Side chains at a minibinder's interface with a DUF6794 protein

The target is a DUF6794 domain-containing protein from Saprospiraceae.

Target sequence: MVRGIIVLLLLFSCKNLWSQATDTALQRKIYNERIQKTRIADVYIPMNTNDAMNELLRLSDSVAREKIKTTKEDTIASKLHFSLGRWMQINWGFDEGSRLSHYYRTKGVTYTDDMIDLLIRSFYRTIVKQPLEEEKLIQKYIDLRKQENIEKKKKAKVVQTITRTKKPHNE

Its site is mostly helical, with a short loop, and mixes nonpolar and charged side chains. Facing it is a 66-residue minibinder with two helices joined by a loop.

Starting binder: MSRKEELEEEFRRIVRNISDYADGFLTVFEGFPGYSSLEQLIEAFIEGLEYFKRKLEELKEKVREL

Predicted structure:
Amino acid sequence: MVRGIIVLLLLFSCKNLWSQATDTALQRKIYNERIQKTRIADVYIPMNTNDAMNELLRLSDSVAREKIKTTKEDTIASKLHFSLGRWMQINWGFDEGSRLSHYYRTKGVTYTDDMIDLLIRSFYRTIVKQPLEEEKLIQKYIDLRKQENIEKKKKAKVVQTITRTKKPHNE
Amino acid sequence: MSRKEELEEEFRRIVRNISDYADGFLTVFEGFPGYSSLEQLIEAFIEGLEYFKRKLEELKEKVREL
């Protein structure tokens, strides 16, 4: 882990001017290659939500599934976000790109936390034998992020107004 | 809701989230035996504790401004 970090840092330090255009093209090539892989670092990468549910069923035992079954969906989504969710983020390559995260990105789910929440809620619904209603979940995340963007724009506008007022007076 | 009540609710929410967070790690540790190494699980747990520490430090500063 530490060795990989050191090598990565050295690579970035050598290419400041050349790298602006070629880094974008290289990053696109790396992403396009990663989203084709069925395995990354010897971990199977599900292709979609149903495939991910089968993999989570395979990897969990009956004790975990019974505990999940007897807990409310909202509570399970919160409880597992930083444990199971972190594992999925790392091993299913959500930040760097994978066929699973690409599947969600093409559907409008672009935040890693939303991919995690969708997968955990879907796993709960699979265990309790309820419809996944994936399109409803996706729309909820899209709407939530639209609401957040509206609030960010309001907040940025207020900061811009305050900064403009202070700047002339202080000078 | 008053500013004081907002901060009290934020504290309650953080504490509830810490409790759920810890229980989630036990659930994974006990019920996903092949999923992650103990080292990975510990590293992930530490990362979340650092997050909650930051959230509490931020809340403490807000309370001091009351």

None of these binders has been made or assayed, so all structures and binding effects are predictions. Each variant is built from the best design so far, the incumbent, and compared with it.

What happens if we mutate the binder's phenylalanine 25 to tyrosine and glycine 31 to serine? The pair is predicted to diminish binding greatly. In the starting first helix, Phe25 rests against the target's Phe82 and Ser83, and Gly31 forms a backbone hydrogen bond with the target's Asp61. The variant cannot be placed reliably, and we cannot divide the blame between its mutations.

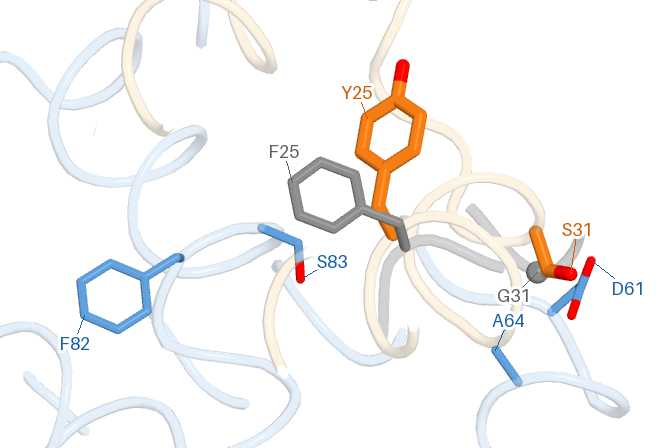
Phenylalanine 25 to tyrosine and glycine 31 to serine, with old side chains gray, new ones orange, and target Asp61, Ala64, Phe82 and Ser83 blue. The close-ups each come from a single predicted structure, whose polar contacts are dashed; the text counts only contacts that most of the models share.

What about phenylalanine 32 to glutamine, in the binder's loop? This scores far below the incumbent. The ring lies against the target's Leu59, Ser60, Ala64 and Leu84, and without it no dependable complex emerges. A polar amide is probably a poor match for this largely nonpolar patch.

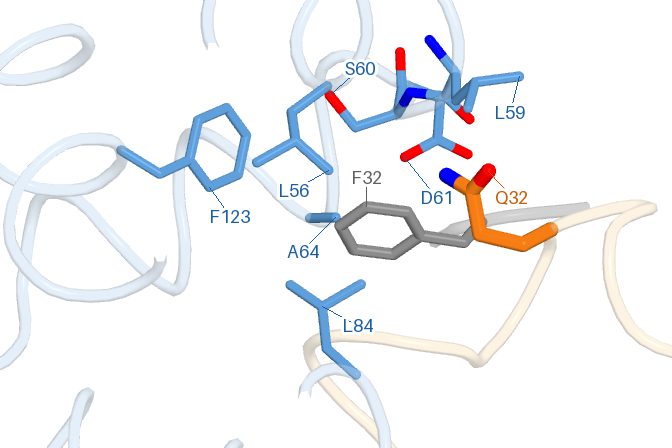
Phenylalanine 32 to glutamine, overlaid on the earlier pose near target Leu59, Ser60, Ala64 and Leu84.

How does valine 28 to asparagine fare in the first helix? It brings a large predicted loss. Valine contacts the target's Ser83 and Leu84, whereas the variant's placement is uncertain. Asparagine is similar in size, so the likely cost is burying a polar group beside leucine.

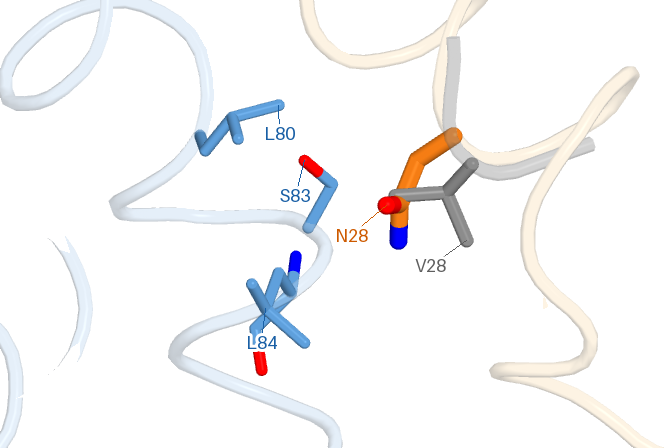
Valine 28 to asparagine, with target Leu80, Ser83 and Leu84.

Does alanine 44 to valine, in the second helix, change anything? Predicted binding stays about level, and the starting design remains the incumbent. Either side chain touches the target's Arg86. The binder's Gln40 gains a hydrogen bond to the target's Asn91, without evident benefit.

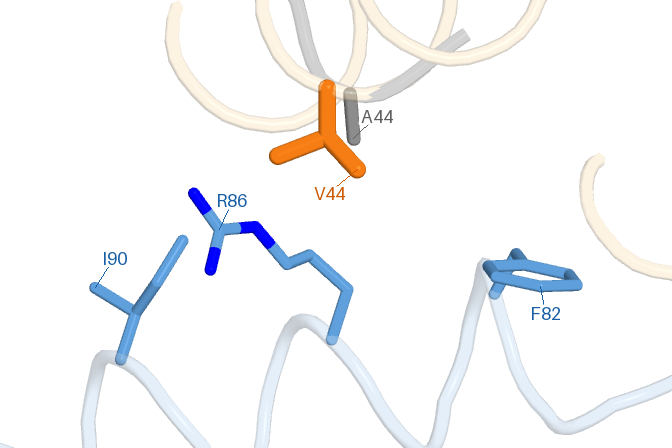
Alanine 44 to valine, beside target Phe82, Arg86 and Ile90.

Back in the loop, what would you expect from tyrosine 35 to leucine? It is predicted to boost binding greatly, and the variant becomes the incumbent. Tyrosine leans on the target's Trp87. Leucine keeps that contact, adds a backbone hydrogen bond to the same residue and reaches the target's Leu59. The smaller side chain may let the loop settle more snugly.

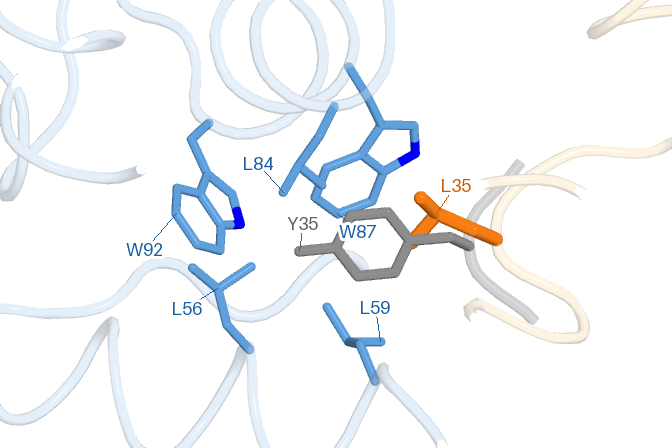
Tyrosine 35 to leucine, among target Leu56, Leu59, Leu84, Trp87 and Trp92.

Suppose we now take leucine 35 to phenylalanine? The result is a predicted loss. The ring touches the target's Leu59, Trp87 and also Leu84, but the backbone hydrogen bond to Trp87 disappears. Both aromatic residues tried here lack that bond, which suggests that a ring holds the loop out of position.

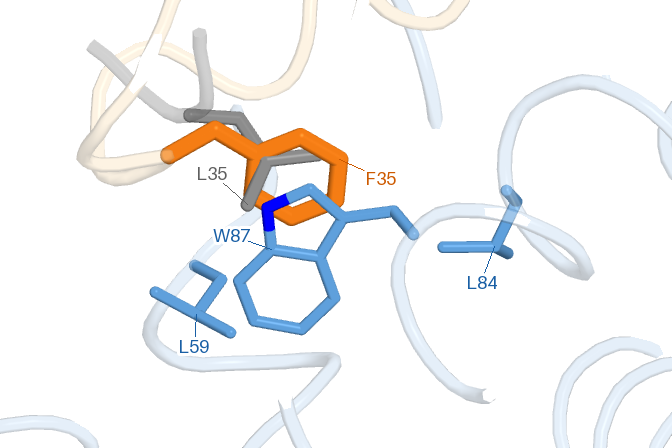
Leucine 35 to phenylalanine, with target Leu59, Leu84 and Trp87.

With Leu35 in the binder, how does phenylalanine 32 to glutamine turn out? It again scores far below the incumbent. Here Phe32 meets the target's Phe123 as well as its earlier partners, and the glutamine variant has no trustworthy placement. The altered loop apparently still depends on this hydrophobic anchor.

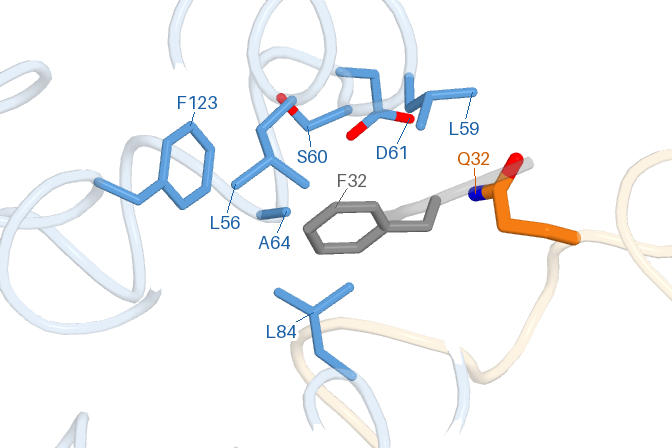
Phenylalanine 32 to glutamine, superimposed on the earlier pose beside target Leu59, Leu84 and Phe123.

And leucine 35 to isoleucine? The two score about the same, so leucine stays. Isoleucine preserves the contacts with the target's Leu59 and Trp87, including the backbone hydrogen bond. At this size, an aliphatic side chain seems free to branch either way.

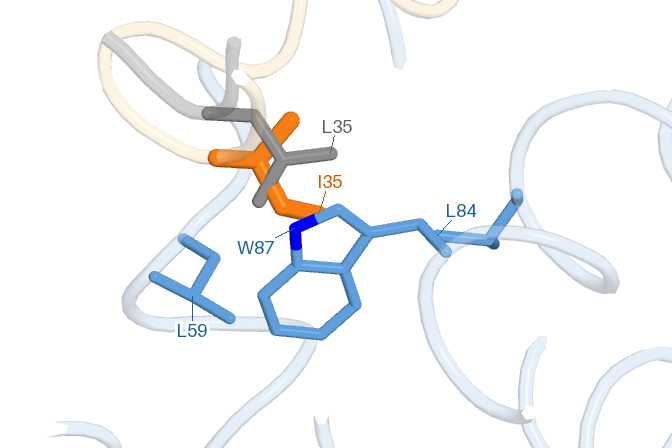
Leucine 35 to isoleucine, near target Leu59, Leu84 and Trp87.

What follows from glycine 24 to phenylalanine, in the first helix? Predicted binding diminishes sharply. The glycine backbone hydrogen-bonds to the target's Ser83, while the variant finds no convincing bound arrangement. The helix probably passes too close to the target to fit a ring without shifting.

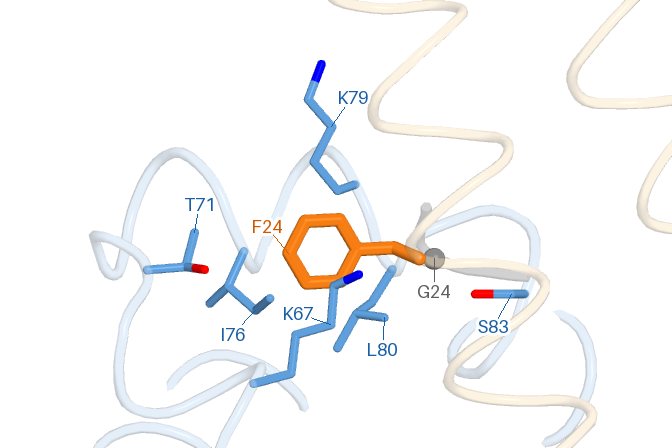
Glycine 24 to phenylalanine, with target Lys67, Lys79, Leu80 and Ser83.

Next door, where does phenylalanine 25 to valine land? It scores below the incumbent. Phenylalanine spans the target's Phe82 and Ser83, but valine only grazes Ser83. It appears too short to reach Phe82 and offers no polar group in exchange.

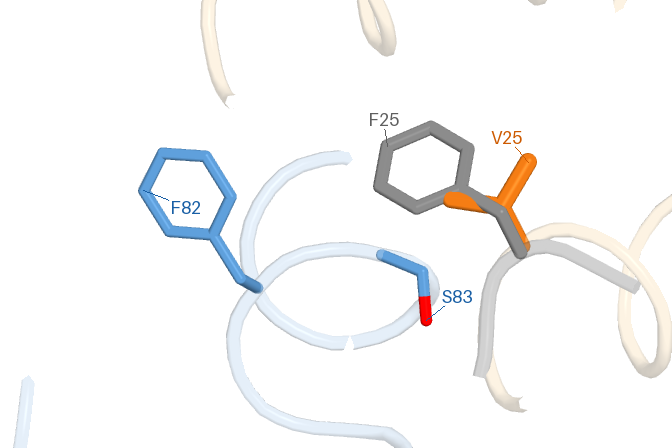
Phenylalanine 25 to valine, beside target Phe82 and Ser83.

How does the loop respond to leucine 35 to proline? A large predicted loss follows. Leucine's contacts with the target's Leu59 and Trp87 give way to a complex too uncertain to interpret. Proline restricts the backbone and has no amide hydrogen, so it may distort the shape that permits the bond to Trp87.

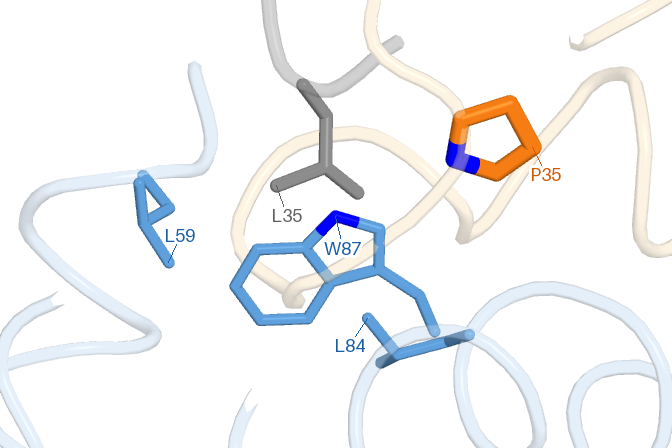
Leucine 35 to proline, overlaid on the earlier pose with target Leu59, Leu84 and Trp87.

What if the first helix takes both aspartate 20 to serine and valine 28 to leucine? Together they are predicted to diminish binding. Asp20 hydrogen-bonds to the target's Ser78 and lies against its Lys79, and serine scarcely reaches either. Leucine retains valine's contacts with the target's Ser83 and Leu84. The weakened contacts at position 20 could explain the result, but so could crowding at 28.

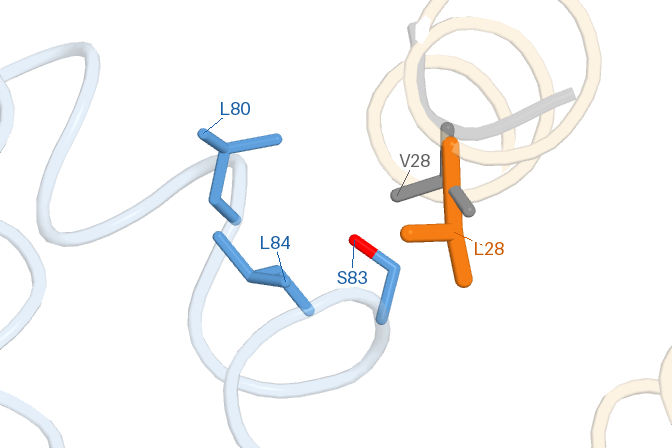
Valine 28 to leucine, near target Leu80, Ser83 and Leu84.

What is your guess for glycine 24 to tyrosine? It scores far below the incumbent. Tyrosine touches the target's Lys67, Ile76, Lys79 and Leu80 and hydrogen-bonds to its Thr71, and new hydrogen bonds form elsewhere. Yet the backbone bond to the target's Ser83 goes, the binder's Asp23 loses its salt bridge to Lys79, and the binder's Phe25 leaves the target's Phe82. The added contacts seem to come at the expense of a better fit.

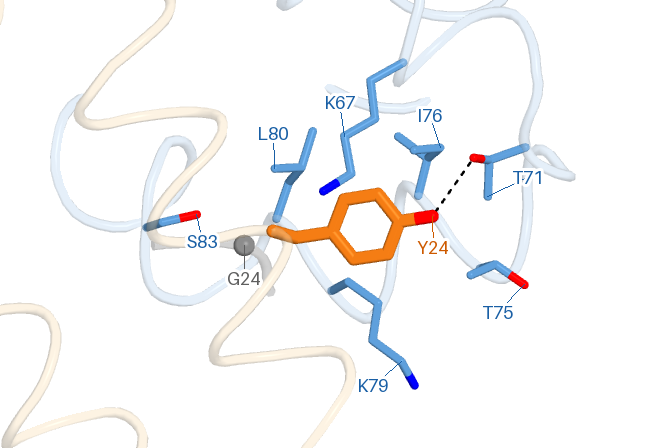
Glycine 24 to tyrosine, among target Lys67, Thr71, Ile76, Lys79 and Leu80.

How about aspartate 23 to threonine, on the same helix? This is a predicted loss. Aspartate forms salt bridges with the target's Lys67 and Lys79, while neutral threonine merely brushes Lys79. The binder's Thr27 also lets go of Lys67. Its Glu30 picks up that lysine and its Phe52 meets the target's Phe82, apparently without repaying the missing charge.

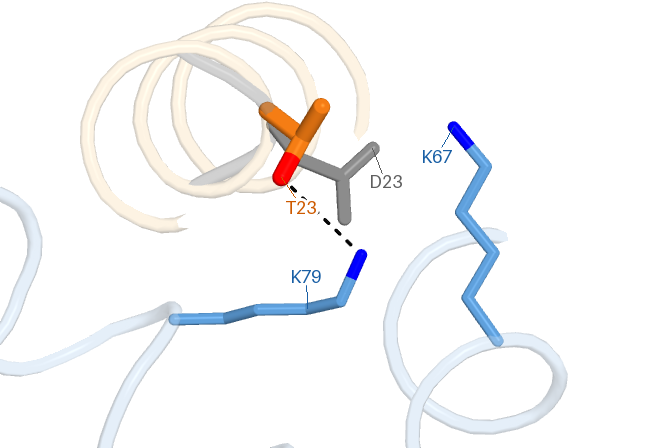
Aspartate 23 to threonine, with target Lys67 and Lys79.

What comes of pairing aspartate 23 to glutamine with proline 33 to aspartate? The predicted loss is large. In the incumbent, Asp23 pairs with the target's lysines and Pro33, in the loop, touches the target's Asp61. The variant has no reliable position. Removing an attraction and setting one acid near another could both hurt, but their effects are not separated here.

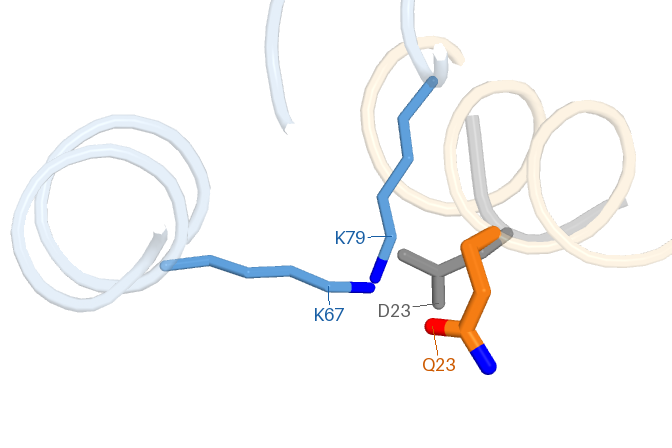
Aspartate 23 to glutamine, superimposed on the earlier pose near target Lys67 and Lys79.

Where does glycine 31 to lysine rank? It scores far below the incumbent. Gly31 bonds backbone to backbone with the target's Asp61, and although lysine offers that acid an opposite charge, no credible complex results. Both variants that replace this glycine fare badly, hinting that the helix end needs its small size or backbone freedom.

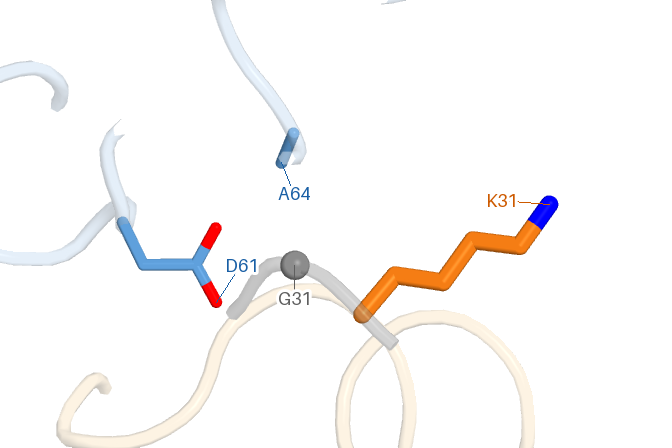
Glycine 31 to lysine, beside target Asp61 and Ala64.

What does tyrosine 21 to methionine do in the first helix? It gives a large predicted gain and joins Leu35 in a new incumbent. Both side chains contact the target's Phe82. Elsewhere the binder's Glu47 settles against the target's Arg86, while the binder's Thr27 and Pro33 lose some packing. Flexible methionine may fit the ring better, though the contacts alone do not explain so large a change.

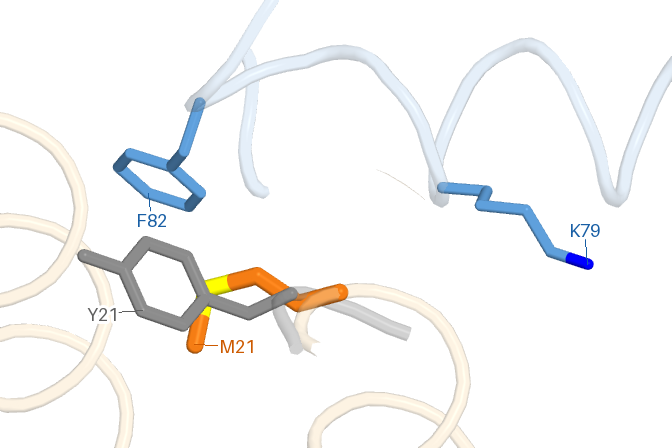
Tyrosine 21 to methionine, with target Lys79 and Phe82.

On this background, what of phenylalanine 25 to asparagine? Predicted binding is essentially unchanged, and phenylalanine is retained. Asparagine still touches the target's Ser83 and trades packing against its Phe82 for a hydrogen bond to that residue's backbone. Among other shifts, the binder's Gly34 gains a backbone bond with the target's Leu59. These bonds may offset the lost ring in a way valine does not.

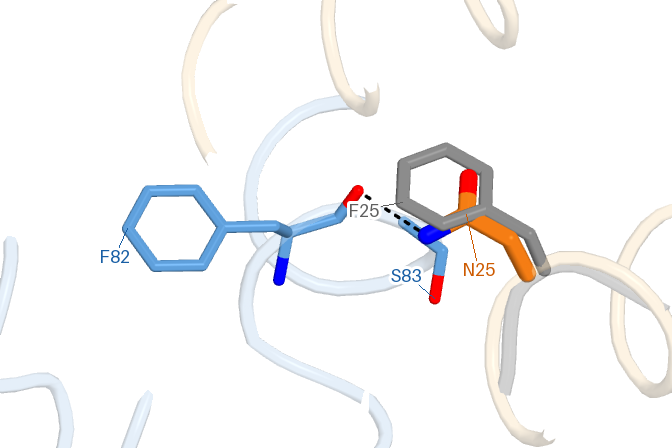
Phenylalanine 25 to asparagine, near target Phe82 and Ser83.

What happens with a mutation in each helix, threonine 27 to leucine and alanine 44 to tyrosine? The pair is predicted to boost binding, and both are kept. Position 27 gives up contact with the target's Ala64 and a hydrogen bond to its Lys67 to meet its nonpolar Ile68. Where alanine hardly reaches the target's Phe82, tyrosine lies across its Arg86, Trp87 and Ile90. The binder's Asp20 also gains a hydrogen bond to the target's Ser78. Broader nonpolar contact plausibly helps, but neither mutation can claim the credit alone.

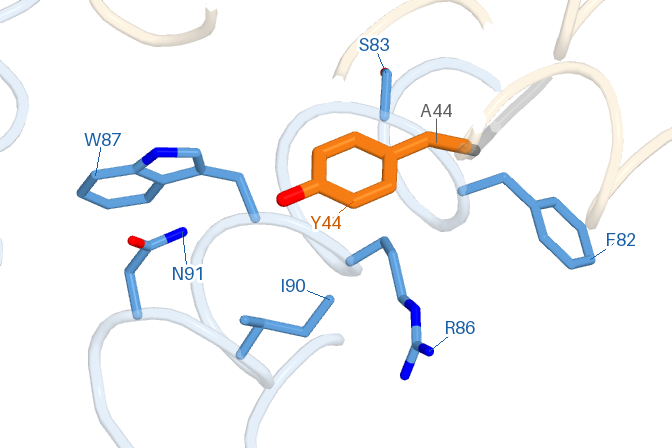
Alanine 44 to tyrosine, among target Phe82, Arg86, Trp87 and Ile90.

This variant is the best overall. It carries Met21, Leu27, Leu35 and Tyr44, scores far above the start and has a confidently predicted interface.

Final binder: MSRKEELEEEFRRIVRNISDMADGFLLVFEGFPGLSSLEQLIEYFIEGLEYFKRKLEELKEKVREL

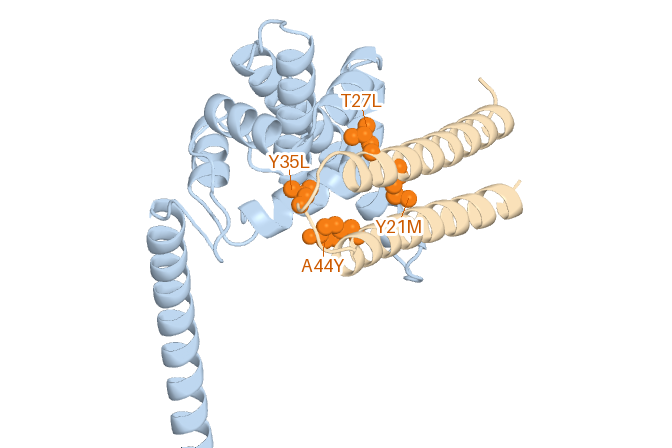
The whole final complex, with the target pale blue, the binder pale orange and side chains that differ from the start as orange spheres.

So what does this target want from a binder? The predictions favor a hydrophobic loop, with Phe32 against the target's Leu59, Leu84 and Phe123, and leucine or isoleucine at 35, where the backbone bonds to the target's Trp87. Along the first helix they favor glycine at 24 and 31, valine at 28, methionine at 21 against the target's Phe82, and aspartate at 23, and perhaps 20, near its Lys79. Position 25 accepts either phenylalanine's packing or asparagine's hydrogen bond. Leu27 and Tyr44 are favored as a pair, extending the binder toward the target's Ile68 and Ile90.

The predictions argue against polar amides at 28 and 32, aromatic rings or proline at 35, valine at 25, bulky replacements for either glycine, and removing the charge at 23. Above all, they favor keeping the close backbone fit over adding contacts that disturb it.